Substitutions in a nanobody against a Furfurilactobacillus cyclophilin-like protein

The starting design was a 122-residue nanobody (VHH), modelled with all three CDR loops against the strands and adjoining loops of a cyclophilin-like domain-containing protein from Furfurilactobacillus. All structures and binding effects described here were computed, and none was measured.

Target sequence: MIGNVSLQTCKQGYEFELIENNLSESFYHLLPVFIDLYVGQDTRYWGYLPRKLNIENLPKIVMPPRRGLYYVPSLQTVTIYYRDAISEPANDLYLLGRPKKNLETLAQQANDIVIRAEFKF

Starting nanobody: QVQLVETGGGLVQAGGSLRLSCAASGNTSRIIATGWYRQAPGKQRELVAAIYKRGMTSYADSVQGRFTISRDNAKNAVYLQMNSLTPEDTAVYFCNAGVPDRDSPYGAIMYWGQGTQVTVSS

Computed backbone of the complex, before any changes:
């Protein structure tokens, strides 16, 4: 069973409920992992992953992305939208999961951060 | 604001080795990723290997186990050791560096070197 992932900062954890599919399974096999996150366009954080994830037979996001955790295969990055976007994505996005709680405190950090992505039961 | 210069390309027989070097200059303190891409005639540029700020590495499947990327922070240099070369490795190899940029829709500004030709004869 693929469950939740927590993205832990020094101050708090941010939990996402993963969609049960091959993408989440491949992401799950990276855990735990440290990710350097960089802020983008006041809506998201993004960071490189050490390996490609499996997007076989999955639909990409074509509408403005809602808050959530996403994978970008062309860059091999994970992206966290902490605010809903108002425009279509520039990158090919694939949905990993949805936040269990709002993400506004993540936005308030305002700086590039290091997180530890880990299982959460 | 970042300049990249590749050296080390050339002609080599199949099964041979080459070592590519990439020297970075300019405002290098903001670089978060450095890597190697290659482009064969008529093909799209593809990622070969990357090394990231904290030392994590990534490799294309086709080069895993044969190529090794490394970095010398004191010299602002990145290296690609290429072993067990085959004619399919023939391409122009480009050094690349990424700098985060809040305004970029891709999250970063990418800087490129001029490229160095690698030719592997059978």
């Amino acid at each position: 069973m693929i469950g939740n992932v927590s993205l832990q900062t020094c101050k708090q954890g941010y939990e996402f409920e993963l969609i049960e599919n091959n993408l989440s399974e491949s992401f799950y096999h990276l855990l735990p992992v440290f990710i350097d996150l960089y802020v983008g366009q006041d809506t998201r954080y993004w960071g490189y992953l050490p390996r490609k994830l499996n997007i076989e037979n999955l639909p990409k996001i074509v509408m403005p992305p809602r808050r959530g955790l996403y994978y970008v295969p062309s860059l091999q990055t994970v992206t966290i939208y902490y605010r809903d976007a108002i425009s279509e994505p520039a990158n090919d996005l694939y949905l990993l999961g949805r936040p269990k709680k709002n993400l506004e405190t993540l936005a308030q950090q305002a700086n590039d951060i290091v997180i530890r992505a880990e299982f959460k039961f | 604001q970042v300049q990249l210069v590749e050296t080390g390309g050339g002609l080599v027989q199949a099964g041979g080795s080459l070592r590519l070097s990439c020297a970075a200059s300019g405002n290098t303190s903001r670089i978060i990723a450095t890597g190697w891409y290659r482009q064969a005639p008529g093909k799209q540029r593809e990622l070969v290997a990357a090394i990231y700020k904290r030392g994590m590495t990534s490799y294309a499947d086709s080069v895993q186990g044969r190529f090794t990327i490394s970095r010398d922070n004191a010299k602002n240099a990145v290296y690609l050791q290429m072993n067990s070369l085959t004619p399919e490795d023939t391409a122009v190899y480009f050094c690349n560096a990424g700098v985060p940029d809040r305004d970029s829709p891709y999250g970063a500004i990418m800087y490129w070197g001029q490229g160095t030709q690698v030719t592997v004869s059978s």

Residues are numbered sequentially along each chain, not by an antibody scheme. In CDR1, I32 lay against the target's Y38, W46 and Y48, and A33 also touched the last of these. In CDR2, Y52 and M56 met target Y48, R54 formed a salt bridge with target D36, and S58 hydrogen-bonded to target Q76. CDR3 ran past target Y38, V39, Q41, R44 and W46.

1. With I32->V in CDR1, the binder's predicted affinity for the target rose. Isoleucine had touched target Y38, W46 and Y48, whereas valine, one carbon smaller, kept only Y38, and binder P100 now reached target W46. The smaller side chain may have let CDR3 settle against this aromatic patch. The substitution was carried forward.

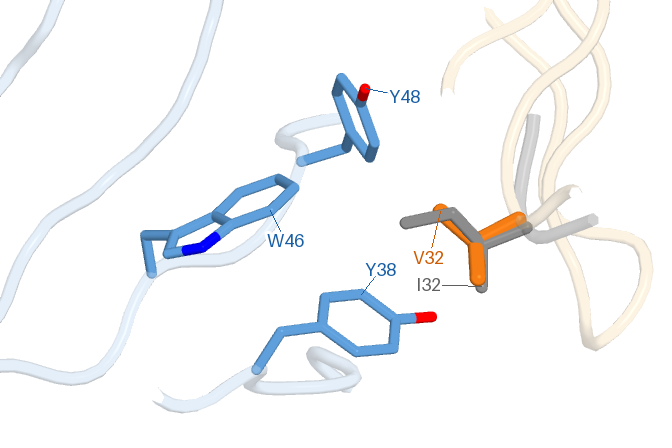
I32->V beside target Y38, W46 and Y48, with the old side chain in gray, the new one in orange and target residues in blue. Here and below, any dashes link polar atoms that lie close in one sampled model; the text follows the consensus of the predictions, so the two can differ.

2. For S104->A in CDR3, computed binding stayed about where it was. Serine had only grazed target Q41 and R44, so its hydroxyl probably contributed little. Alanine made a backbone hydrogen bond to target R44, binder D103 gained one to target Q41, and binder Y106 moved from target A90 to V72 and L75. The rearrangement brought no clear advantage, and serine stayed.

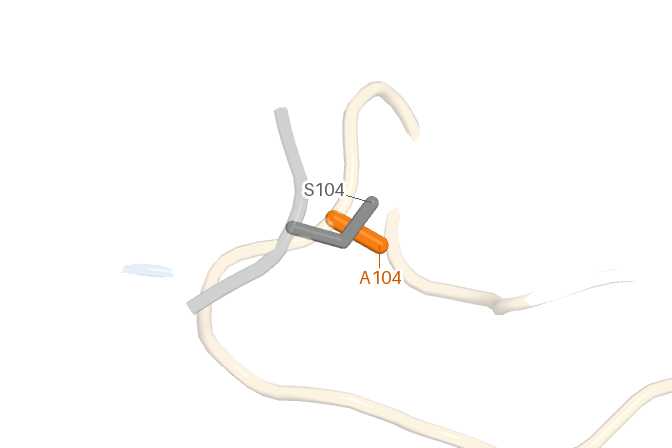
Close-up of S104->A in the binder.

3. When R102->I and Y106->W were engineered into CDR3, the nanobody was predicted to be a looser partner. Isoleucine kept the contact with target V39 and the backbone hydrogen bond with target Q41, but lost the salt bridge that arginine made to target D42 in the best design so far. Tryptophan lay against target N91 instead of A90. Either change could have been responsible, and neither was kept.

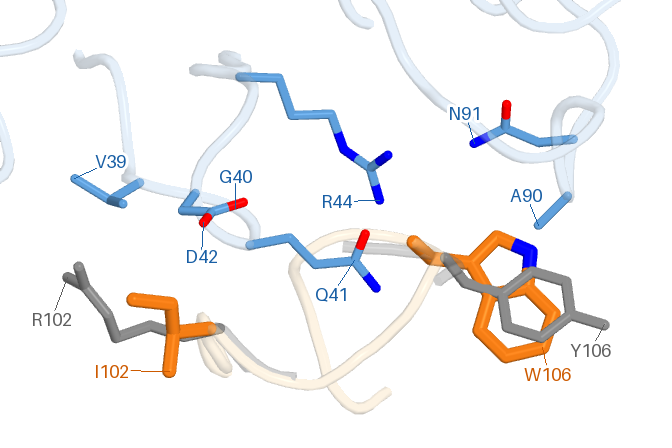
R102->I and Y106->W with target V39, Q41, D42, A90 and N91.

4. With Y52->W in CDR2 and Y106->H in CDR3, modelled binding came out far weaker than for the best design so far. The two tyrosines had rested on target Y48 and A90, respectively. This candidate could not be placed reliably on the target, so there were no new contacts to explain the loss, and it was dropped.

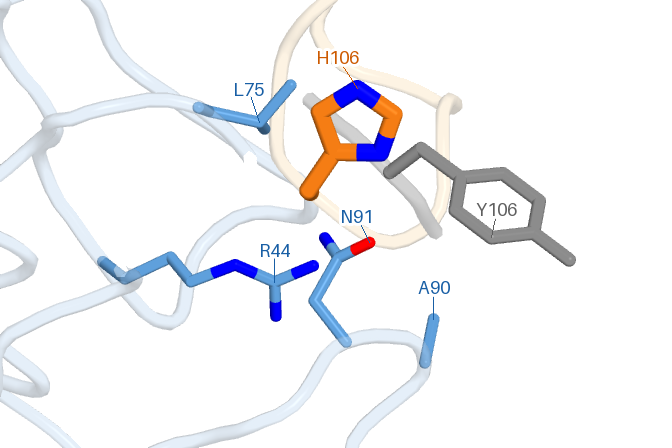
Y106->H among target R44, L75, A90 and N91.

5. With R102->M and P105->F in CDR3, the binder's predicted hold loosened greatly. Both positions kept their backbone hydrogen bonds, phenylalanine added a contact with target P89, and binder Y106 gained one with target N91. However, methionine could not form the salt bridge to target D42, and removing proline may have made the loop more flexible. The two effects could not be separated, and the pair was discarded.

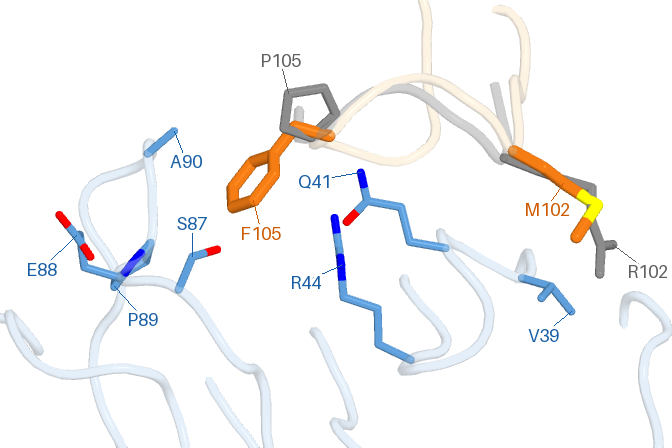
R102->M and P105->F with target V39, Q41, R44, P89 and A90.

6. When the binder carried Y52->T alone, its computed affinity fell sharply, and no dependable bound arrangement emerged. Tyrosine had leaned on target Y48, and a short, branched threonine probably could not replace the reach and flat surface of its ring. Tyrosine was retained.

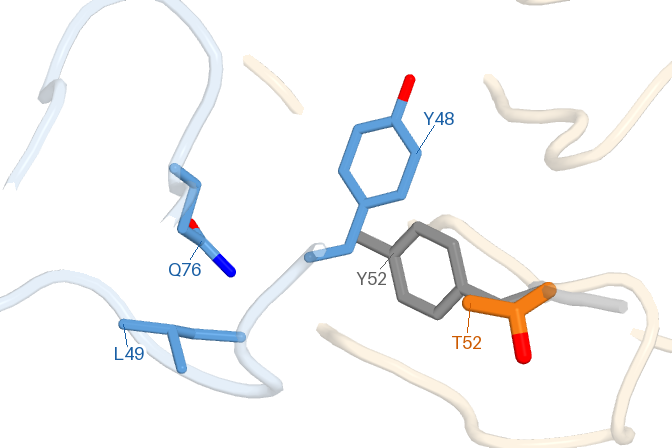
Y52->T laid onto the earlier design's pose, near target Y48, L49 and Q76.

7. For G107->S and M110->L in CDR3, predicted binding went up. Glycine had scarcely reached target R44 and W46, while serine hydrogen-bonded to the first and packed against the second. Binder S104 also gained a backbone hydrogen bond to target R44. Position 110 merely exchanged a glancing contact with target Y48 for one with L75. The contacts pointed to serine, although this candidate alone could not assign the credit. Both substitutions were carried forward.

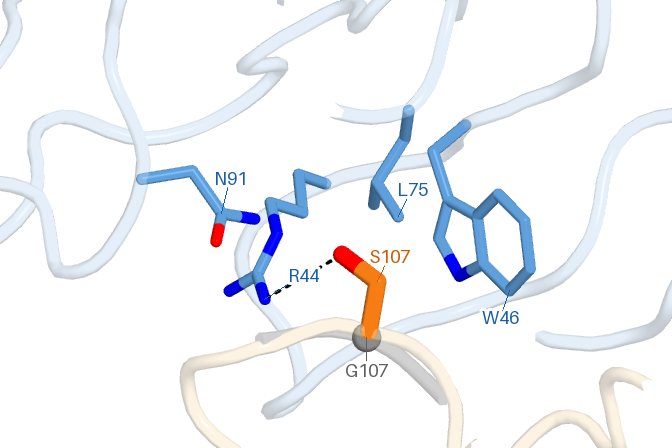
G107->S with target R44, W46, L75 and N91.

8. Once Y52->E in CDR2 and P100->D in CDR3 were introduced, the nanobody was expected to be a much looser partner. Tyrosine had covered target Y48, and proline target Y38 and W46. No trustworthy placement was found for the candidate. Carboxylates are costly to strip of water, which plausibly made them poor partners for this aromatic surface, and neither was adopted.

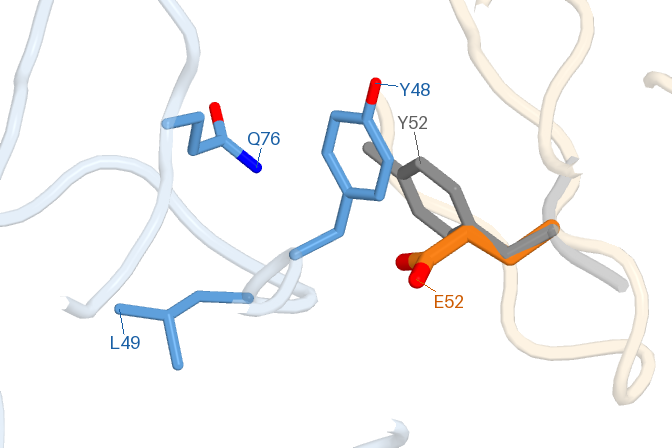
Y52->E laid onto the earlier design's pose, beside target Y48, L49 and Q76.

9. With L110->M, which restored the original CDR3 residue, computed binding came out about equal to that of the best design so far. Leucine had brushed target L75, and methionine made no lasting contact. Since the reversal cost little or nothing, G107->S probably accounted for the gain in candidate 7. Leucine remained in place.

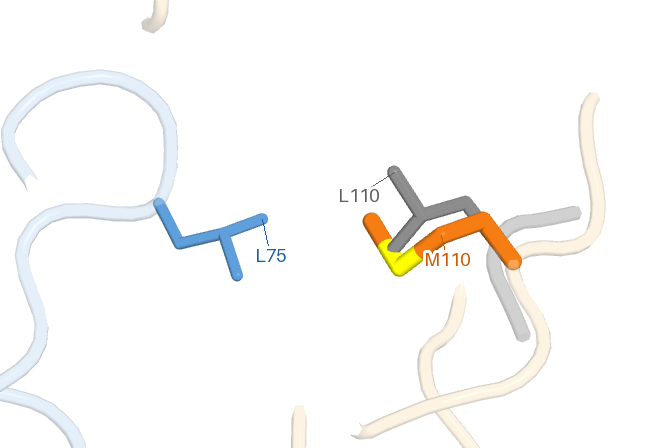
L110->M beside target L75.

10. With R54->Q in CDR2 and R102->A in CDR3, the modelled hold on the target loosened greatly. Binder R54 had paired with target D36 and lain against V114, while binder R102 had rested on target V39, by now without its salt bridge to D42. The candidate's position on the target was uncertain, so lost charge pairing and lost packing were only possible explanations. Both arginines stayed.

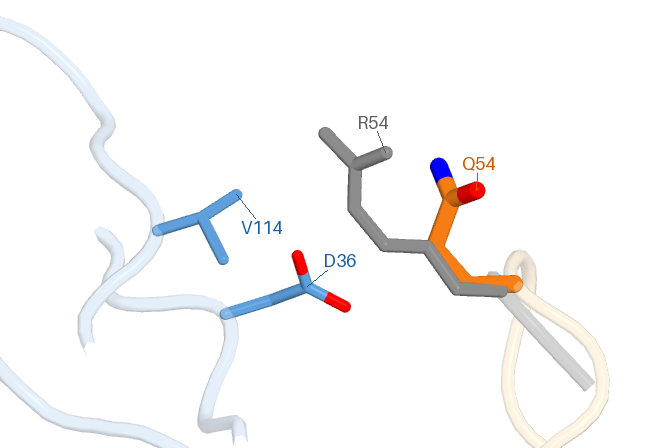
R54->Q laid onto the earlier design's pose, with target D36 and V114.

11. When the binder carried Y59->D in CDR2 and L110->F in CDR3, its predicted affinity fell steeply. Position 59 only skimmed target P50 before and after, and phenylalanine made fuller contact with target L75. The losses lay elsewhere: binder S58 and S104 lost hydrogen bonds to target P50 and R44, respectively, and binder P105 left target A90. One or both substitutions may have shifted the loops, and the pair was set aside.

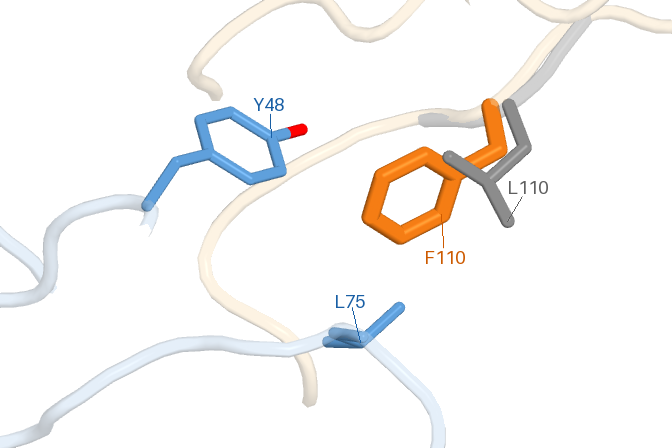
L110->F near target Y48 and L75.

12. For Y52->V and S58->E in CDR2, computed binding went far down, and the candidate had no reliable placement. Valine removed the ring that had met target Y48. Serine had sat against target P50, hydrogen-bonding to its backbone and to target Q76, in a niche that a longer, charged glutamate might not fit. Neither substitution was kept.

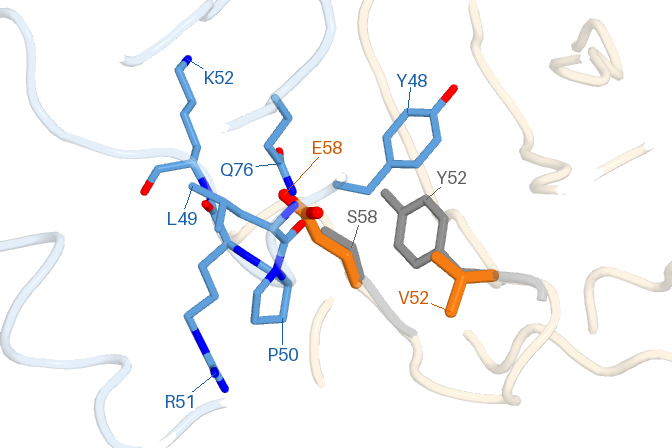
Y52->V and S58->E laid onto the earlier design's pose, with target Y48, P50 and Q76.

13. When S107->D and A108->V were built into CDR3, the nanobody was predicted to be a tighter partner. Aspartate turned the hydrogen bond with target R44 into a salt bridge while staying against target W46. Valine kept alanine's contact with target W46 and also reached target L75. Charge pairing, added nonpolar contact or both apparently outweighed two losses, the backbone hydrogen bond from binder S104 to target R44 and the contact of binder P105 with target A90. Both substitutions were carried forward.

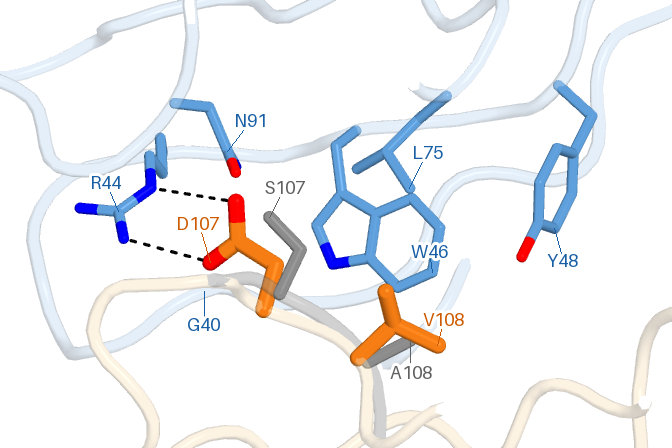
S107->D and A108->V with target R44, W46, Y48 and L75.

14. With R54->H in CDR2 and S104->D in CDR3, modelled binding came out far weaker than for the best design so far, and no convincing complex was obtained. Histidine, shorter than arginine and mostly neutral, was unlikely to preserve the salt bridge to target D36. Serine had hardly touched target Q41 and R44, but harm from a new charge there could not be excluded. The pair was dropped.

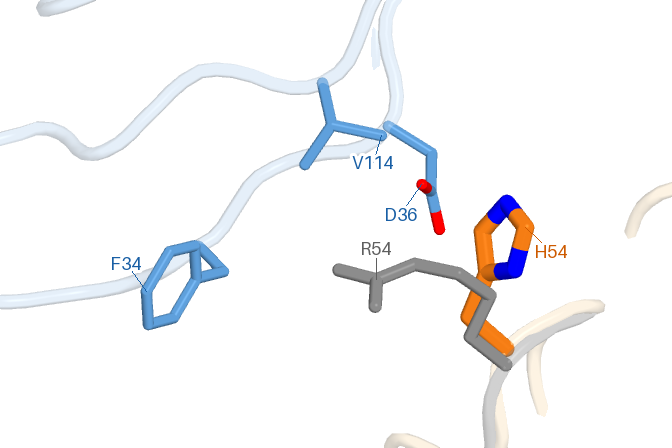
R54->H laid onto the earlier design's pose, near target F34, D36 and V114.

15. With D103->N and P105->Q in CDR3, the binder's predicted hold was essentially unchanged. Position 103 still only grazed target Q41, and glutamine kept the backbone hydrogen bond to target R44 while adding contact with A90. Proline thus seemed dispensable here, which made loop flexibility alone a less convincing explanation for candidate 5. Neither substitution was adopted.

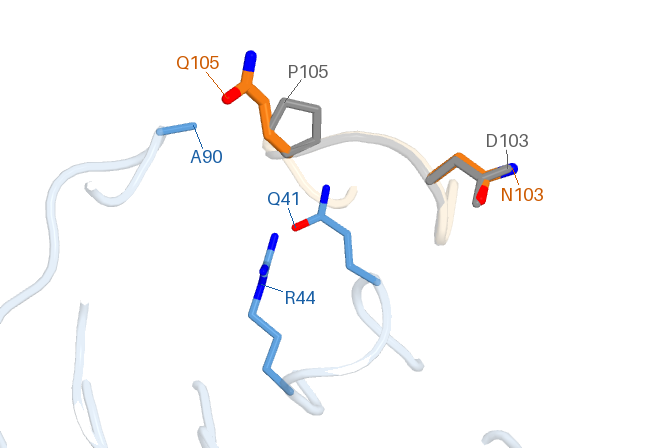
D103->N and P105->Q with target Q41, R44 and A90.

16. When the binder carried R54->L in CDR2 and Y106->I in CDR3, its computed affinity fell a long way. Leucine offered no charge for target D36, and isoleucine replaced a tyrosine that had rested on target A90 and made a backbone hydrogen bond to N91. With no dependable model of the complex, the cause remained open, and both substitutions were rejected.

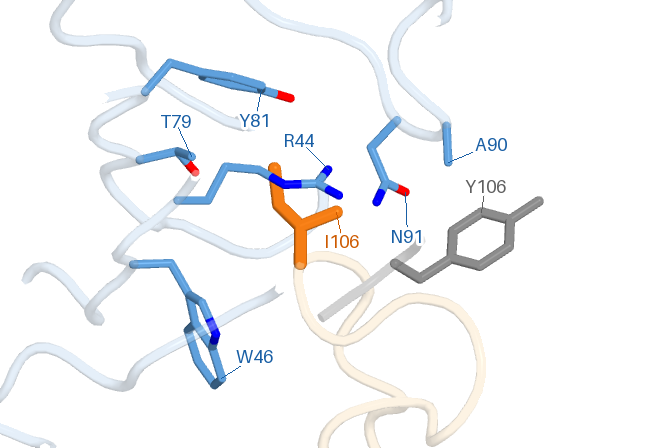
Y106->I among target R44, W46, Y81, A90 and N91.

The best design overall was candidate 13, which differed from the start by I32->V, G107->D, A108->V and M110->L. It was predicted to bind far better than the starting nanobody, and its interface was modelled with confidence.

Final nanobody: QVQLVETGGGLVQAGGSLRLSCAASGNTSRIVATGWYRQAPGKQRELVAAIYKRGMTSYADSVQGRFTISRDNAKNAVYLQMNSLTPEDTAVYFCNAGVPDRDSPYDVILYWGQGTQVTVSS

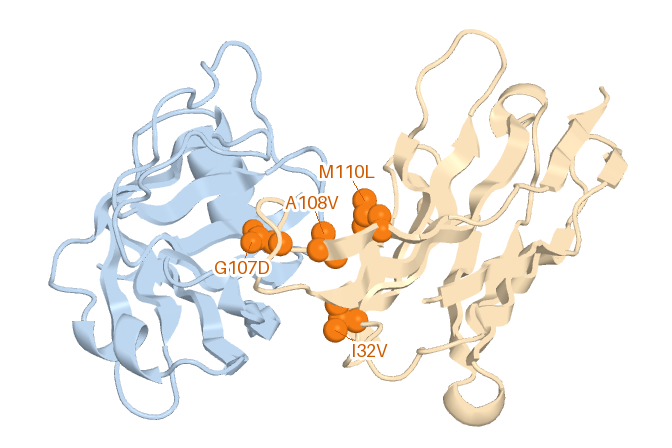
The whole final complex, with the target in pale blue, the binder in pale orange and the side chains that differ from the start as orange spheres.

The predictions favored a binder that covered the target's aromatic patch of Y38, W46 and Y48 and paired with the charges on either side. On the binder, this meant compact nonpolar residues at V32, P100 and V108, with A33, M56 and the ring of Y52 against target Y48. Binder R54 supplied a positive charge for target D36, and binder D107 a negative one for target R44, although D107 and V108 were only tested together. The small hydroxyl side chain of binder S58 suited target P50 and Q76, while binder R102 and Y106 lay against target V39 and A90.

The predictions argued most directly against replacing binder Y52, since every replacement fared far worse, including one made alone. Every candidate that changed binder R54, R102 or Y106 also lost ground, though always with a second substitution. Acidic residues at binder positions 58, 59, 100 and 104 and phenylalanine at 105 or 110 appeared only in unfavorable pairs, so they deserved caution. Milder changes at binder positions 103, 104, 105 and 110 were tolerated but brought no clear predicted gain.